A phenylalanine on a helix lies at the center of the modelled binding site on PigG, a probable bacterial acyl carrier protein. The binder is a nanobody, numbered sequentially rather than by an antibody scheme. All structures and binding effects here are computed predictions, not experimental findings.

Target sequence: MLESKLINHIATQFLDGEKDGLDSQTPLFELNIVDSAAIFDLVDFLRQESKVSIGMQEIHPANFATVQSMVALVQRLKAHPEQGGAA

Starting nanobody: AVQLQASGGGFVQPGGSLRLSCAASGFTFGLLAMGWFRQAPGKEREFVSAINWRRGTAYYADSVKGRFTISRDNSKNTVYLQMNSLRAEDTATYYCAALLSDPTGEEWTFYWGQGTQVTVSS

The predicted pose of the binder on its target:
């Protein structure tokens, strides 16, 4: 599932493989797990994993604040593909 | 208007090196990060590397770790990508990208530069 794949990706890329304490509601920016530059990696991962188009208008702090937020973004874009087409 | 001017691409033999640069200009807000993506013919665009502008923290795709190094010069608003130990699979158009915020931090804007071609072939 996307949620578990995203947790694994974040642990591997940003936490040296440590998943303890990381769940779908973990506040990624507030705990300094990810920062502005990590967004480049996460956008690419979401596009590759979910095959959705993520337009520049979707690149907002709220959409990347937690794993849950990113899963919700992907679900919305799958339901409304026209919203993701402006890349 | 925001402009990203990339340079440094070219033709190189396997095992060789190239250094890309990208200068950012025309912005009035905070520069949050810069980075590089690449796209080979017939493939989807993929993340290569990014650097946090203030802190200098660097991120890399697994396929380039240990071979590529990203750096920045804050005084010139310029990001660099040092590409060593190049392989045929690194052949792609490389795109510079920047993430900027408005003064309140509530909105982010993502900008793309023009691509620069890197070709690794004997």
């Amino acid at each position: 599932m996307l949620e578990s794949k995203l947790i694994n990706h974040i642990a591997t890329q940003f936490l040296d493989g440590e998943k303890d304490g990381l769940d779908s509601q973990t506040p990624l920016f507030e705990l300094n797990i990810v920062d502005s530059a990590a967004i480049f990696d996460l956008v690419d991962f979401l596009r590759q994993e979910s095959k959705v188009s993520i337009g520049m208008q979707e690149i907002h702090p709220a959409n990347f604040a937690t794993v849950q937020s990113m899963v919700a973004l992907v679900q919305r874009l799958k339901a409304h593909p026209e919203q993701g087409g402006a890349a | 208007a925001v402009q990203l001017q990339a340079s440094g691409g070219g033709f190189v033999q396997p095992g060789g090196s190239l250094r890309l640069s990208c200068a950012a200009s025309g912005f009035t807000f905070g520069l949050l990060a810069m980075g590089w993506f690449r796209q080979a013919p017939g493939k989807e665009r993929e993340f290569v590397s990014a650097i946090n502008w203030r802190r200098g923290t660097a991120y890399y795709a697994d396929s380039v770790k240990g071979r590529f190094t990203i750096s920045r010069d804050n005084s010139k608003n310029t990001v660099y990508l040092q590409m060593n130990s190049l392989r045929a699979e690194d052949t792609a158009t490389y795109y510079c990208a920047a993430l900027l915020s408005d003064p309140t931090g509530e909105e982010w804007t993502f900008y793309w530069g023009q691509g620069t071609q890197v070709t690794v072939s004997s």

That residue, target Phe40, is surrounded by binder Ala33, Phe37, Phe47, Ala50, Leu99 and Phe110. Each mutant is compared with the parent sequence, meaning the best design up to that point.

## Mutant 1

The binder is changed by W108Y+F110L, and predicted binding is impaired. In CDR3, Tyr108 keeps the tryptophan's contacts with target Ile39, Ile59, His60 and Pro61 but misses Phe29. Binder Leu110 retains target Phe40 and loses Met56 and Ile59. The smaller side chains probably cover this hydrophobic surface less fully.

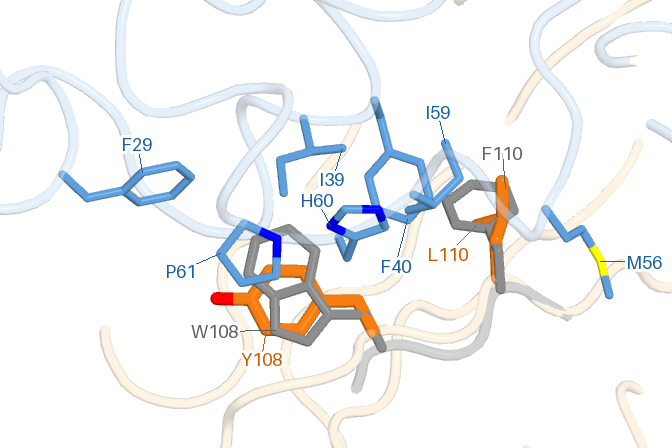
W108Y+F110L, with old side chains gray, new ones orange and target residues blue, including Phe29, Phe40 and Met56. In every panel, a dashed line is a polar contact in that particular model; the text goes by what most predictions agree on, which may be fewer bonds.

## Mutant 2

N52F+Y59F is flagged for a large predicted affinity loss. In the parent's CDR2, Asn52 hydrogen-bonds to target Asp35 and Ser36, and Tyr59 to Asp35. Phenylalanine side chains cannot make these bonds, which may explain why the mutant has no reliable placement.

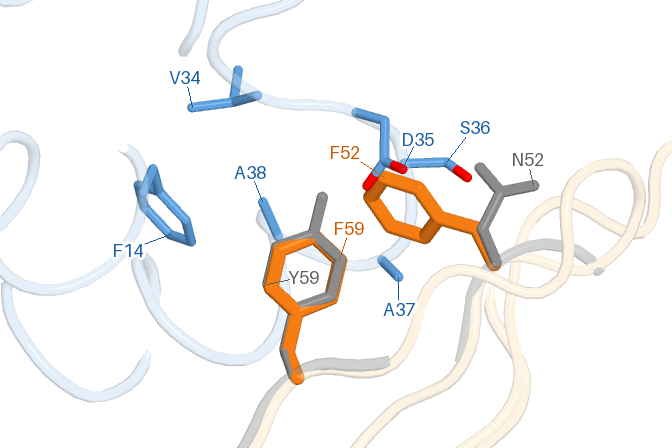
N52F+Y59F laid onto the parent's pose, near target Phe14, Asp35 and Ser36.

## Mutant 3

The predicted affinity of R54S+L100E+E106N+T109Y comes out ahead, making this the parent sequence. In CDR3, Glu106 only grazes target His60 and Pro61, whereas Asn106 makes a backbone hydrogen bond to His60. The other mutated positions have no stable target contact before or after. The bond may help, but its effect is not isolated.

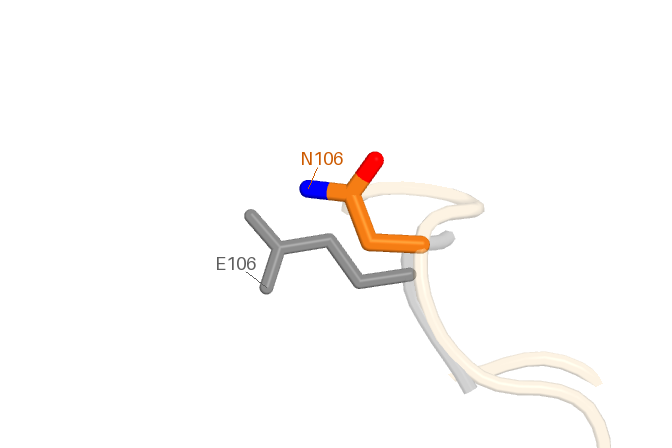
E106N, with no target residue close enough to draw.

## Mutant 4

Changing the binder by Y59D+P103S enhances predicted binding, and both mutations carry forward. Binder Asp59 keeps target Phe14 but gives up the tyrosine's contacts with Asp35, Ala37 and Ala38, and sits near Asp35's like charge. Gains elsewhere may compensate: binder Thr57 hydrogen-bonds to target Asp35, while Leu99 and Trp108 reach target Ile39 and Phe64, respectively. CDR3 position 103 has no lasting contact in either form.

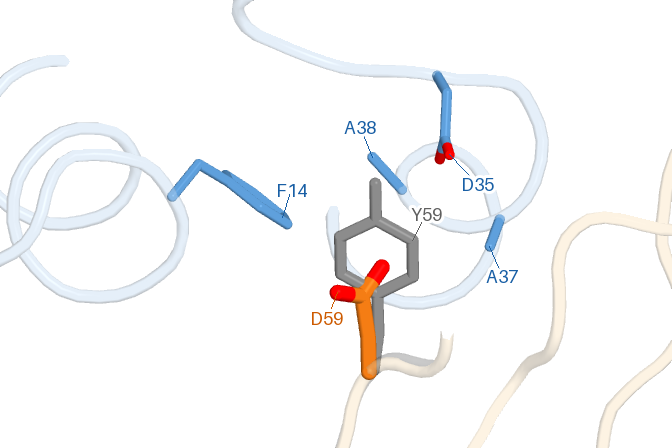
Y59D beside target Phe14, Asp35, Ala37 and Ala38.

## Mutant 5

The prediction for I51F+D59F flags a large affinity loss. Binder position 51 only brushes target Ala37 in either form. Phe59 still meets target Phe14 and removes the like-charge pairing, but binder Thr57 loses its bond to target Asp35. These modest changes do not fully explain the drop.

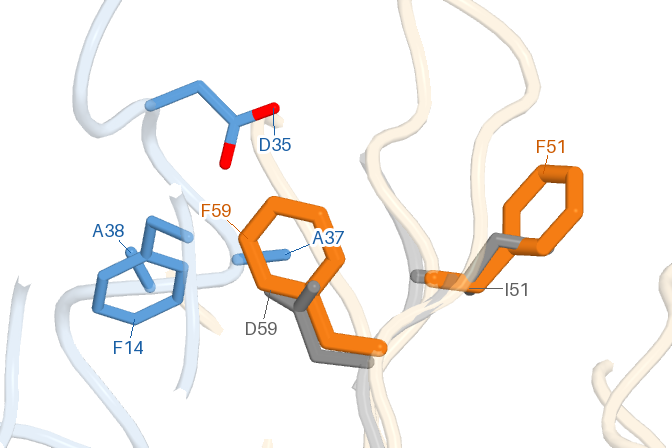
I51F+D59F near target Phe14, Asp35 and Ala37.

## Mutant 6

Set against the parent sequence, A98S+W108F comes out far behind in computed affinity. No dependable complex emerges. In the parent, Ala98 scarcely meets target Phe40, while Trp108 spans target Phe29, Ile39, Ile59, His60, Pro61 and Phe64. The smaller ring at 108 is therefore the likelier cause.

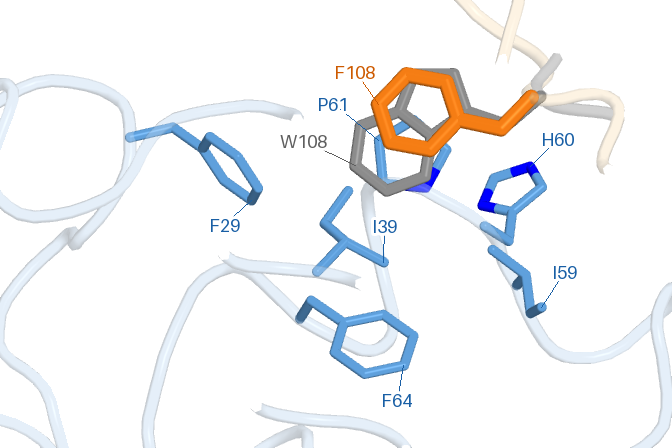
W108F among target Phe29, Ile39, Pro61 and Phe64.

## Mutant 7

With L32A+N52E+S54D+N106E, predicted binding is severely impaired. The pose becomes uncertain. In the parent, Leu32 and Asn52 hydrogen-bond to target Ser36, Asn52 also to Asp35, and Asn106 to His60; Ser54 has no stable partner. The added acids, especially binder Glu52, may be repelled by target Asp35.

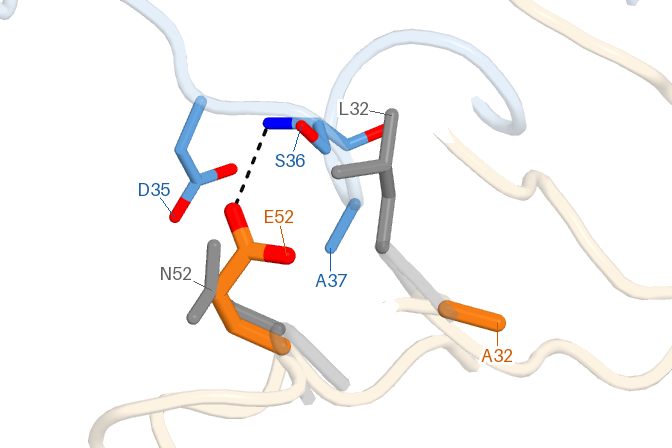
L32A+N52E beside target Asp35, Ser36 and Ala37.

## Mutant 8

N106Q+W108L is flagged for a large loss of modelled affinity. The mutant cannot be placed with confidence. Leucine probably cannot fill the broad patch that binder Trp108 covers, and glutamine may disturb the backbone bond from position 106 to target His60.

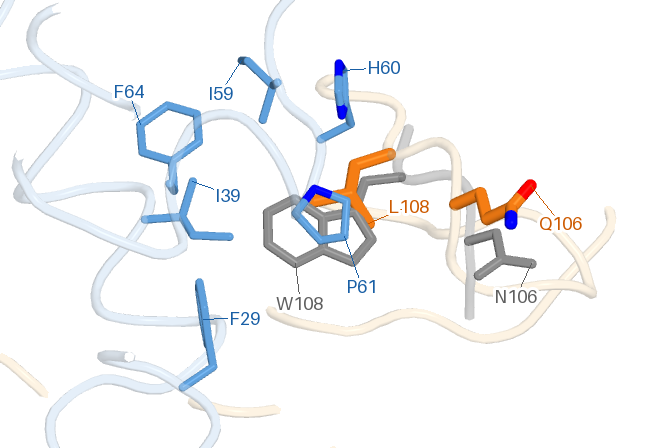
N106Q+W108L near target Phe29, Ile59 and His60.

## Mutant 9

The expected affinity of L32R+A33G+I51L+E107L falls far behind that of the parent sequence. The parent's CDR1 lies against target Ser36 through Leu32 and Ala33, with Ala33 also on Phe40. Binder Glu107 hydrogen-bonds to target His60, and Ile51 is marginal. Added charge and flexibility may unsettle CDR1, but no trustworthy pose is available to check this.

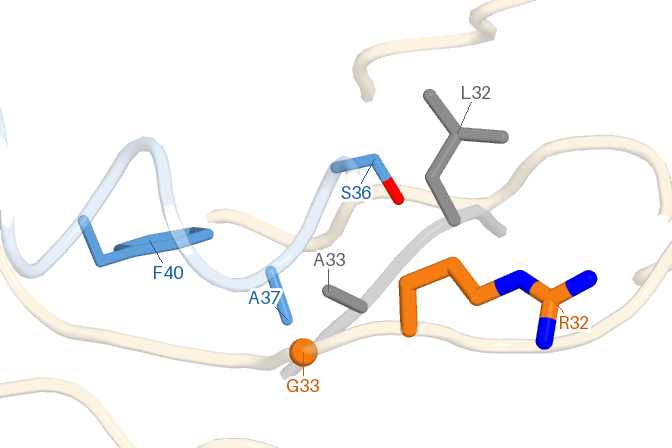
L32R+A33G beside target Ser36, Ala37 and Phe40.

## Mutant 10

The binder is changed by D59Y+E100I+E107T+F110L, and weaker predicted binding follows. Tyr59 recovers target Asp35, Ala37 and Ala38, but binder Thr57 loses its bond to Asp35. Thr107 drops the glutamate's bond to target His60, and Trp108 loses target Phe64. Binder Leu110 keeps target Phe40 and Ile59, and position 100 remains unengaged. The losses apparently outweigh the gains, which include bonds to target Gln13.

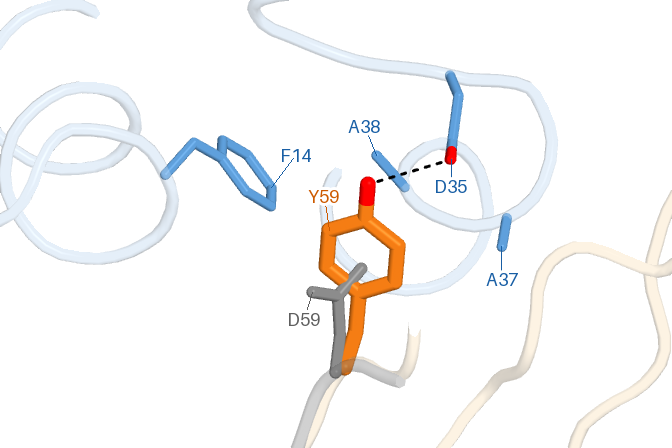
D59Y beside target Phe14, Asp35, Ala37 and Ala38.

## Mutant 11

A58T+F110W is flagged for a predicted affinity gain and becomes the parent sequence. Binder Trp110 keeps target Phe40 and Ile59 and adds Met56, plausibly because its larger ring covers more nonpolar surface. Elsewhere, binder Glu44 forms a salt bridge with target Arg47, and Asp59 reaches target Gln13 and Asp41. Thr58 in CDR2 has no persistent contact, though an indirect contribution is possible.

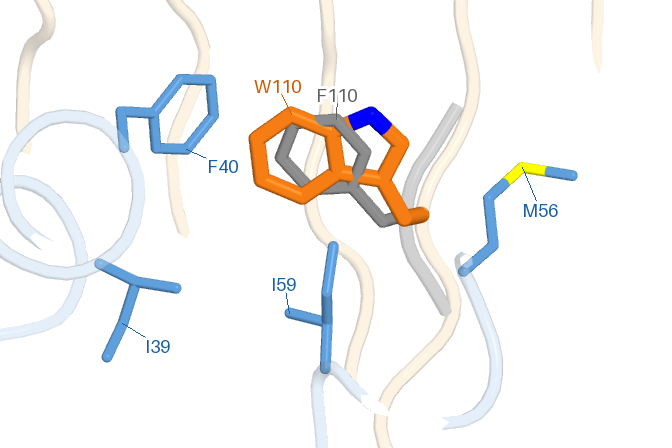
F110W among target Ile39, Phe40, Met56 and Ile59.

## Mutant 12

In predicted affinity, R55Y+E107T comes out about even with the parent sequence, which is retained. Binder position 55 stays unengaged, and position 107 trades a glancing contact with target His60 for one with Pro61. The salt bridge to target Arg47 disappears, suggesting that it is dispensable.

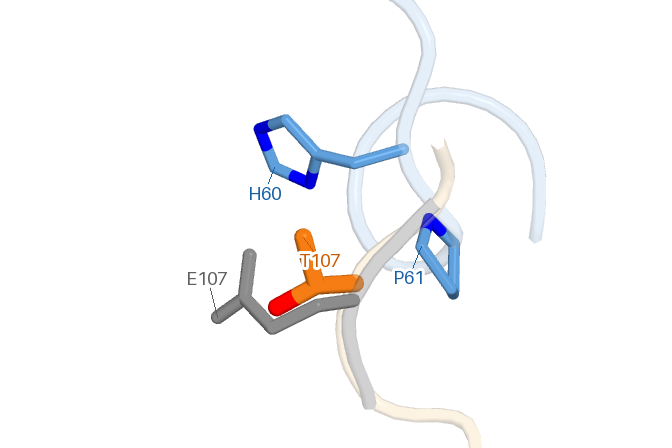
E107T near target His60 and Pro61.

## Mutant 13

Introducing N52Q+L99A sharply impairs modelled binding. The complex is no longer well defined. In the parent, Asn52 rests on target Asp35 and bonds to Ser36, while Leu99 covers target Ile39 and Phe40. Glutamine may be too long for the first role, and alanine too short for the second.

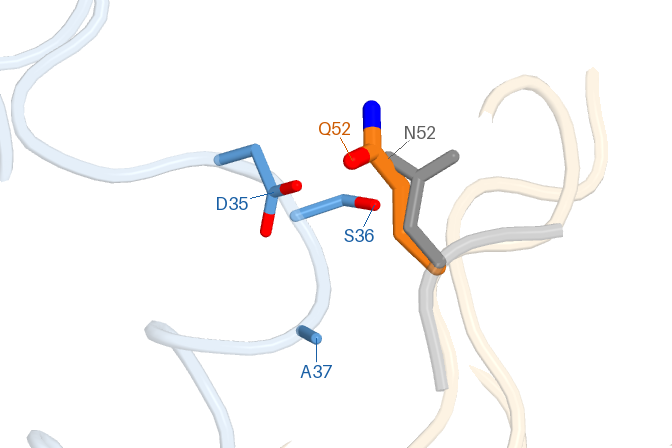
N52Q laid onto the parent's pose, beside target Asp35, Ser36 and Ala37.

## Mutant 14

A97V+N106Y+W108S+W110L is flagged for a large computed affinity loss. Binder Ser108 hydrogen-bonds to the backbone of target Ile59 but forfeits the tryptophan's extensive packing. Tyr106 loses the bond to target His60, Leu110 loses target Met56, and Val97 stays on target Phe40. Reduced hydrophobic burial probably dominates.

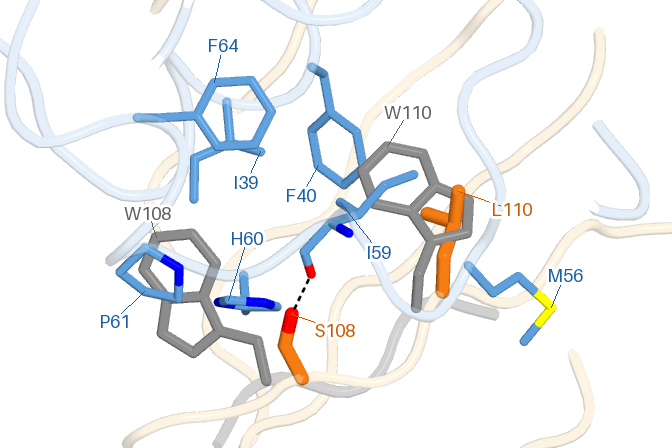
W108S+W110L near target Phe40, Met56, Ile59 and Phe64.

## Mutant 15

The predicted affinity of A33K+M34Y+R55E+T57R trails the parent sequence by a wide margin. No credible pose results. Lysine may not fit where binder Ala33 meets target Ser36 and Phe40. Arginine, despite its complementary charge, may be too long to replace binder Thr57 at target Asp35. The parent's Met34 and Arg55 make little or no contact.

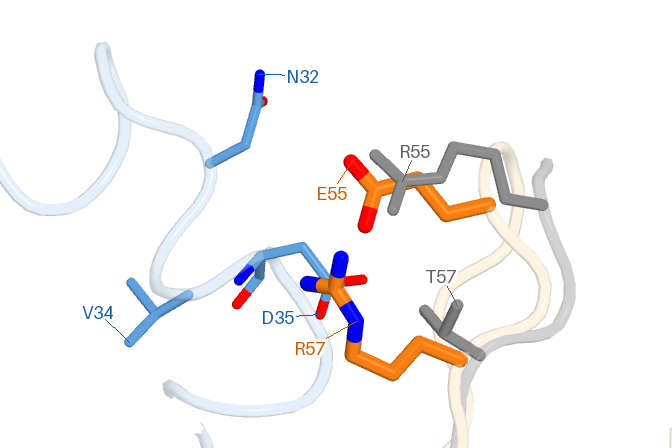
R55E+T57R laid onto the parent's pose, near target Asn32, Val34 and Asp35.

## Mutant 16

The binder is changed by R55S+A97K, and predicted binding weakens. Lys97 touches target Phe40 as alanine does, but brings a charge to a nonpolar surface. Ser55 now skims target Asp35, whose hydrogen bond passes from binder Thr57 to Asn52. Either the charge or this rearrangement could be responsible.

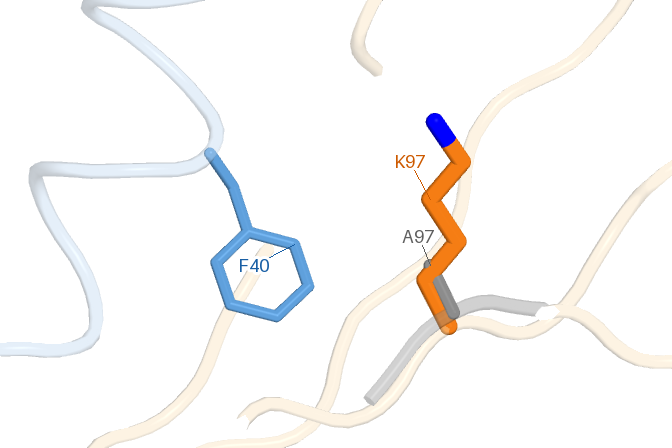
A97K beside target Phe40.

## Mutant 17

The prediction for A97L+W108I flags a large affinity loss. The binding orientation is unresolved. Binder Leu97 may crowd target Phe40, and Ile108 lacks the flat ring that spans target Phe29, Ile39 and Phe64, so hydrophobicity alone seems insufficient.

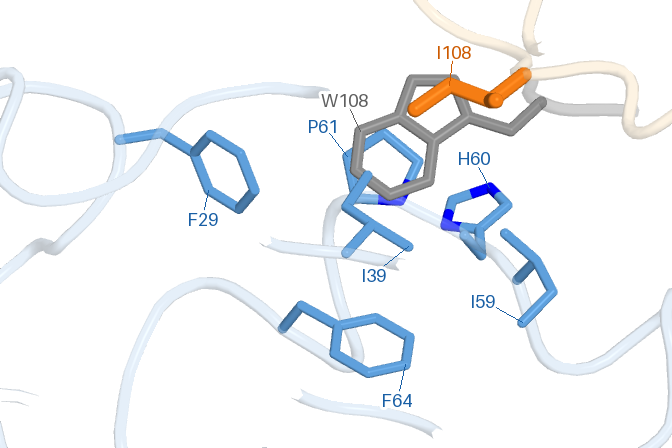
W108I among target Phe29, Ile39, Ile59 and Phe64.

## Mutant 18

Against the parent sequence, M34V+A50L+A98Y+W108F comes out far behind in expected affinity. The mutant finds no convincing placement. In the parent, Ala50 sits against target Ala37 and Phe40, while Met34 and Ala98 only skirt Phe40. Added bulk at binder positions 50 and 98 may compound the loss of Trp108.

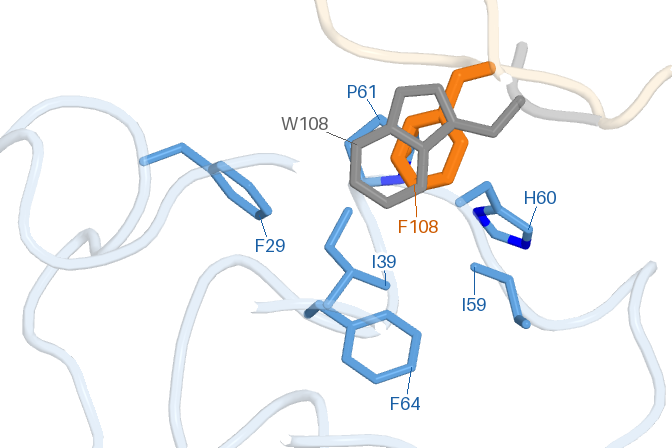
W108F near target Phe29, His60, Pro61 and Phe64.

## Mutant 19

Changing the binder by S54R+R55G+D59Y+N106L impairs predicted binding. Leu106 preserves the backbone bond to target His60, and binder positions 54 and 55 remain without steady partners. Tyr59 exchanges target Gln13 and Asp41 for Asp35, Ala37 and Ala38. Binder Thr57 again loses its bond to Asp35, suggesting that an aromatic residue at 59 competes with it.

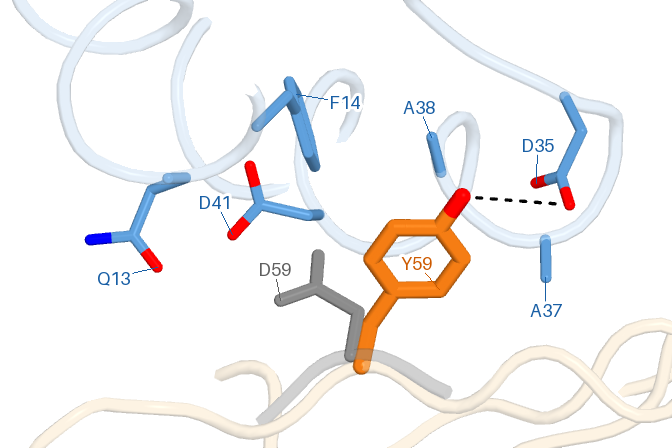
D59Y among target Gln13, Phe14, Asp35 and Asp41.

## Final design and target preferences

The best design is mutant 11, which carries R54S+A58T+Y59D+L100E+P103S+E106N+T109Y+F110W. It is predicted to bind far better than the starting nanobody, with a confidently modelled interface.

Final sequence: AVQLQASGGGFVQPGGSLRLSCAASGFTFGLLAMGWFRQAPGKEREFVSAINWSRGTTDYADSVKGRFTISRDNSKNTVYLQMNSLRAEDTATYYCAALESDSTGNEWYWYWGQGTQVTVSS

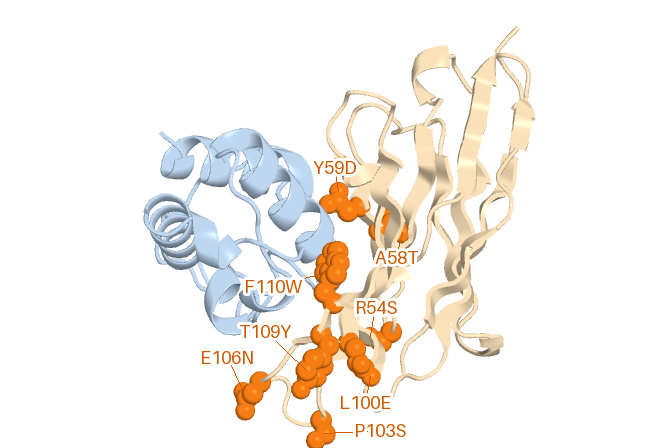
The final complex, with the target pale blue, the binder pale orange and side chains that differ from the start as orange spheres.

Every mutant combines mutations, so preferences at single positions are inferred. The predictions favor large aromatics in CDR3: Trp108 across the patch formed by target Phe29, Ile39, Ile59, His60, Pro61 and Phe64, and Trp110 over target Phe40, Met56 and Ile59. Around target Phe40, they favor small binder residues at Ala33, Ala50 and Ala97, alongside the hydrophobic Leu99. Framework Phe37 and Phe47 also pack there but are never varied.

At the polar edge, the predictions favor short hydrogen-bonding side chains: binder Asn52 for target Ser36, Thr57 for target Asp35 and Asp59 for target Gln13. Binder positions 32 and 106 add backbone bonds to target Ser36 and His60. The binder changes they disfavor are a smaller residue at 108, leucine at 110, bulk or charge at the alanines facing target Phe40, a larger residue at 52, and an aromatic ring at 59.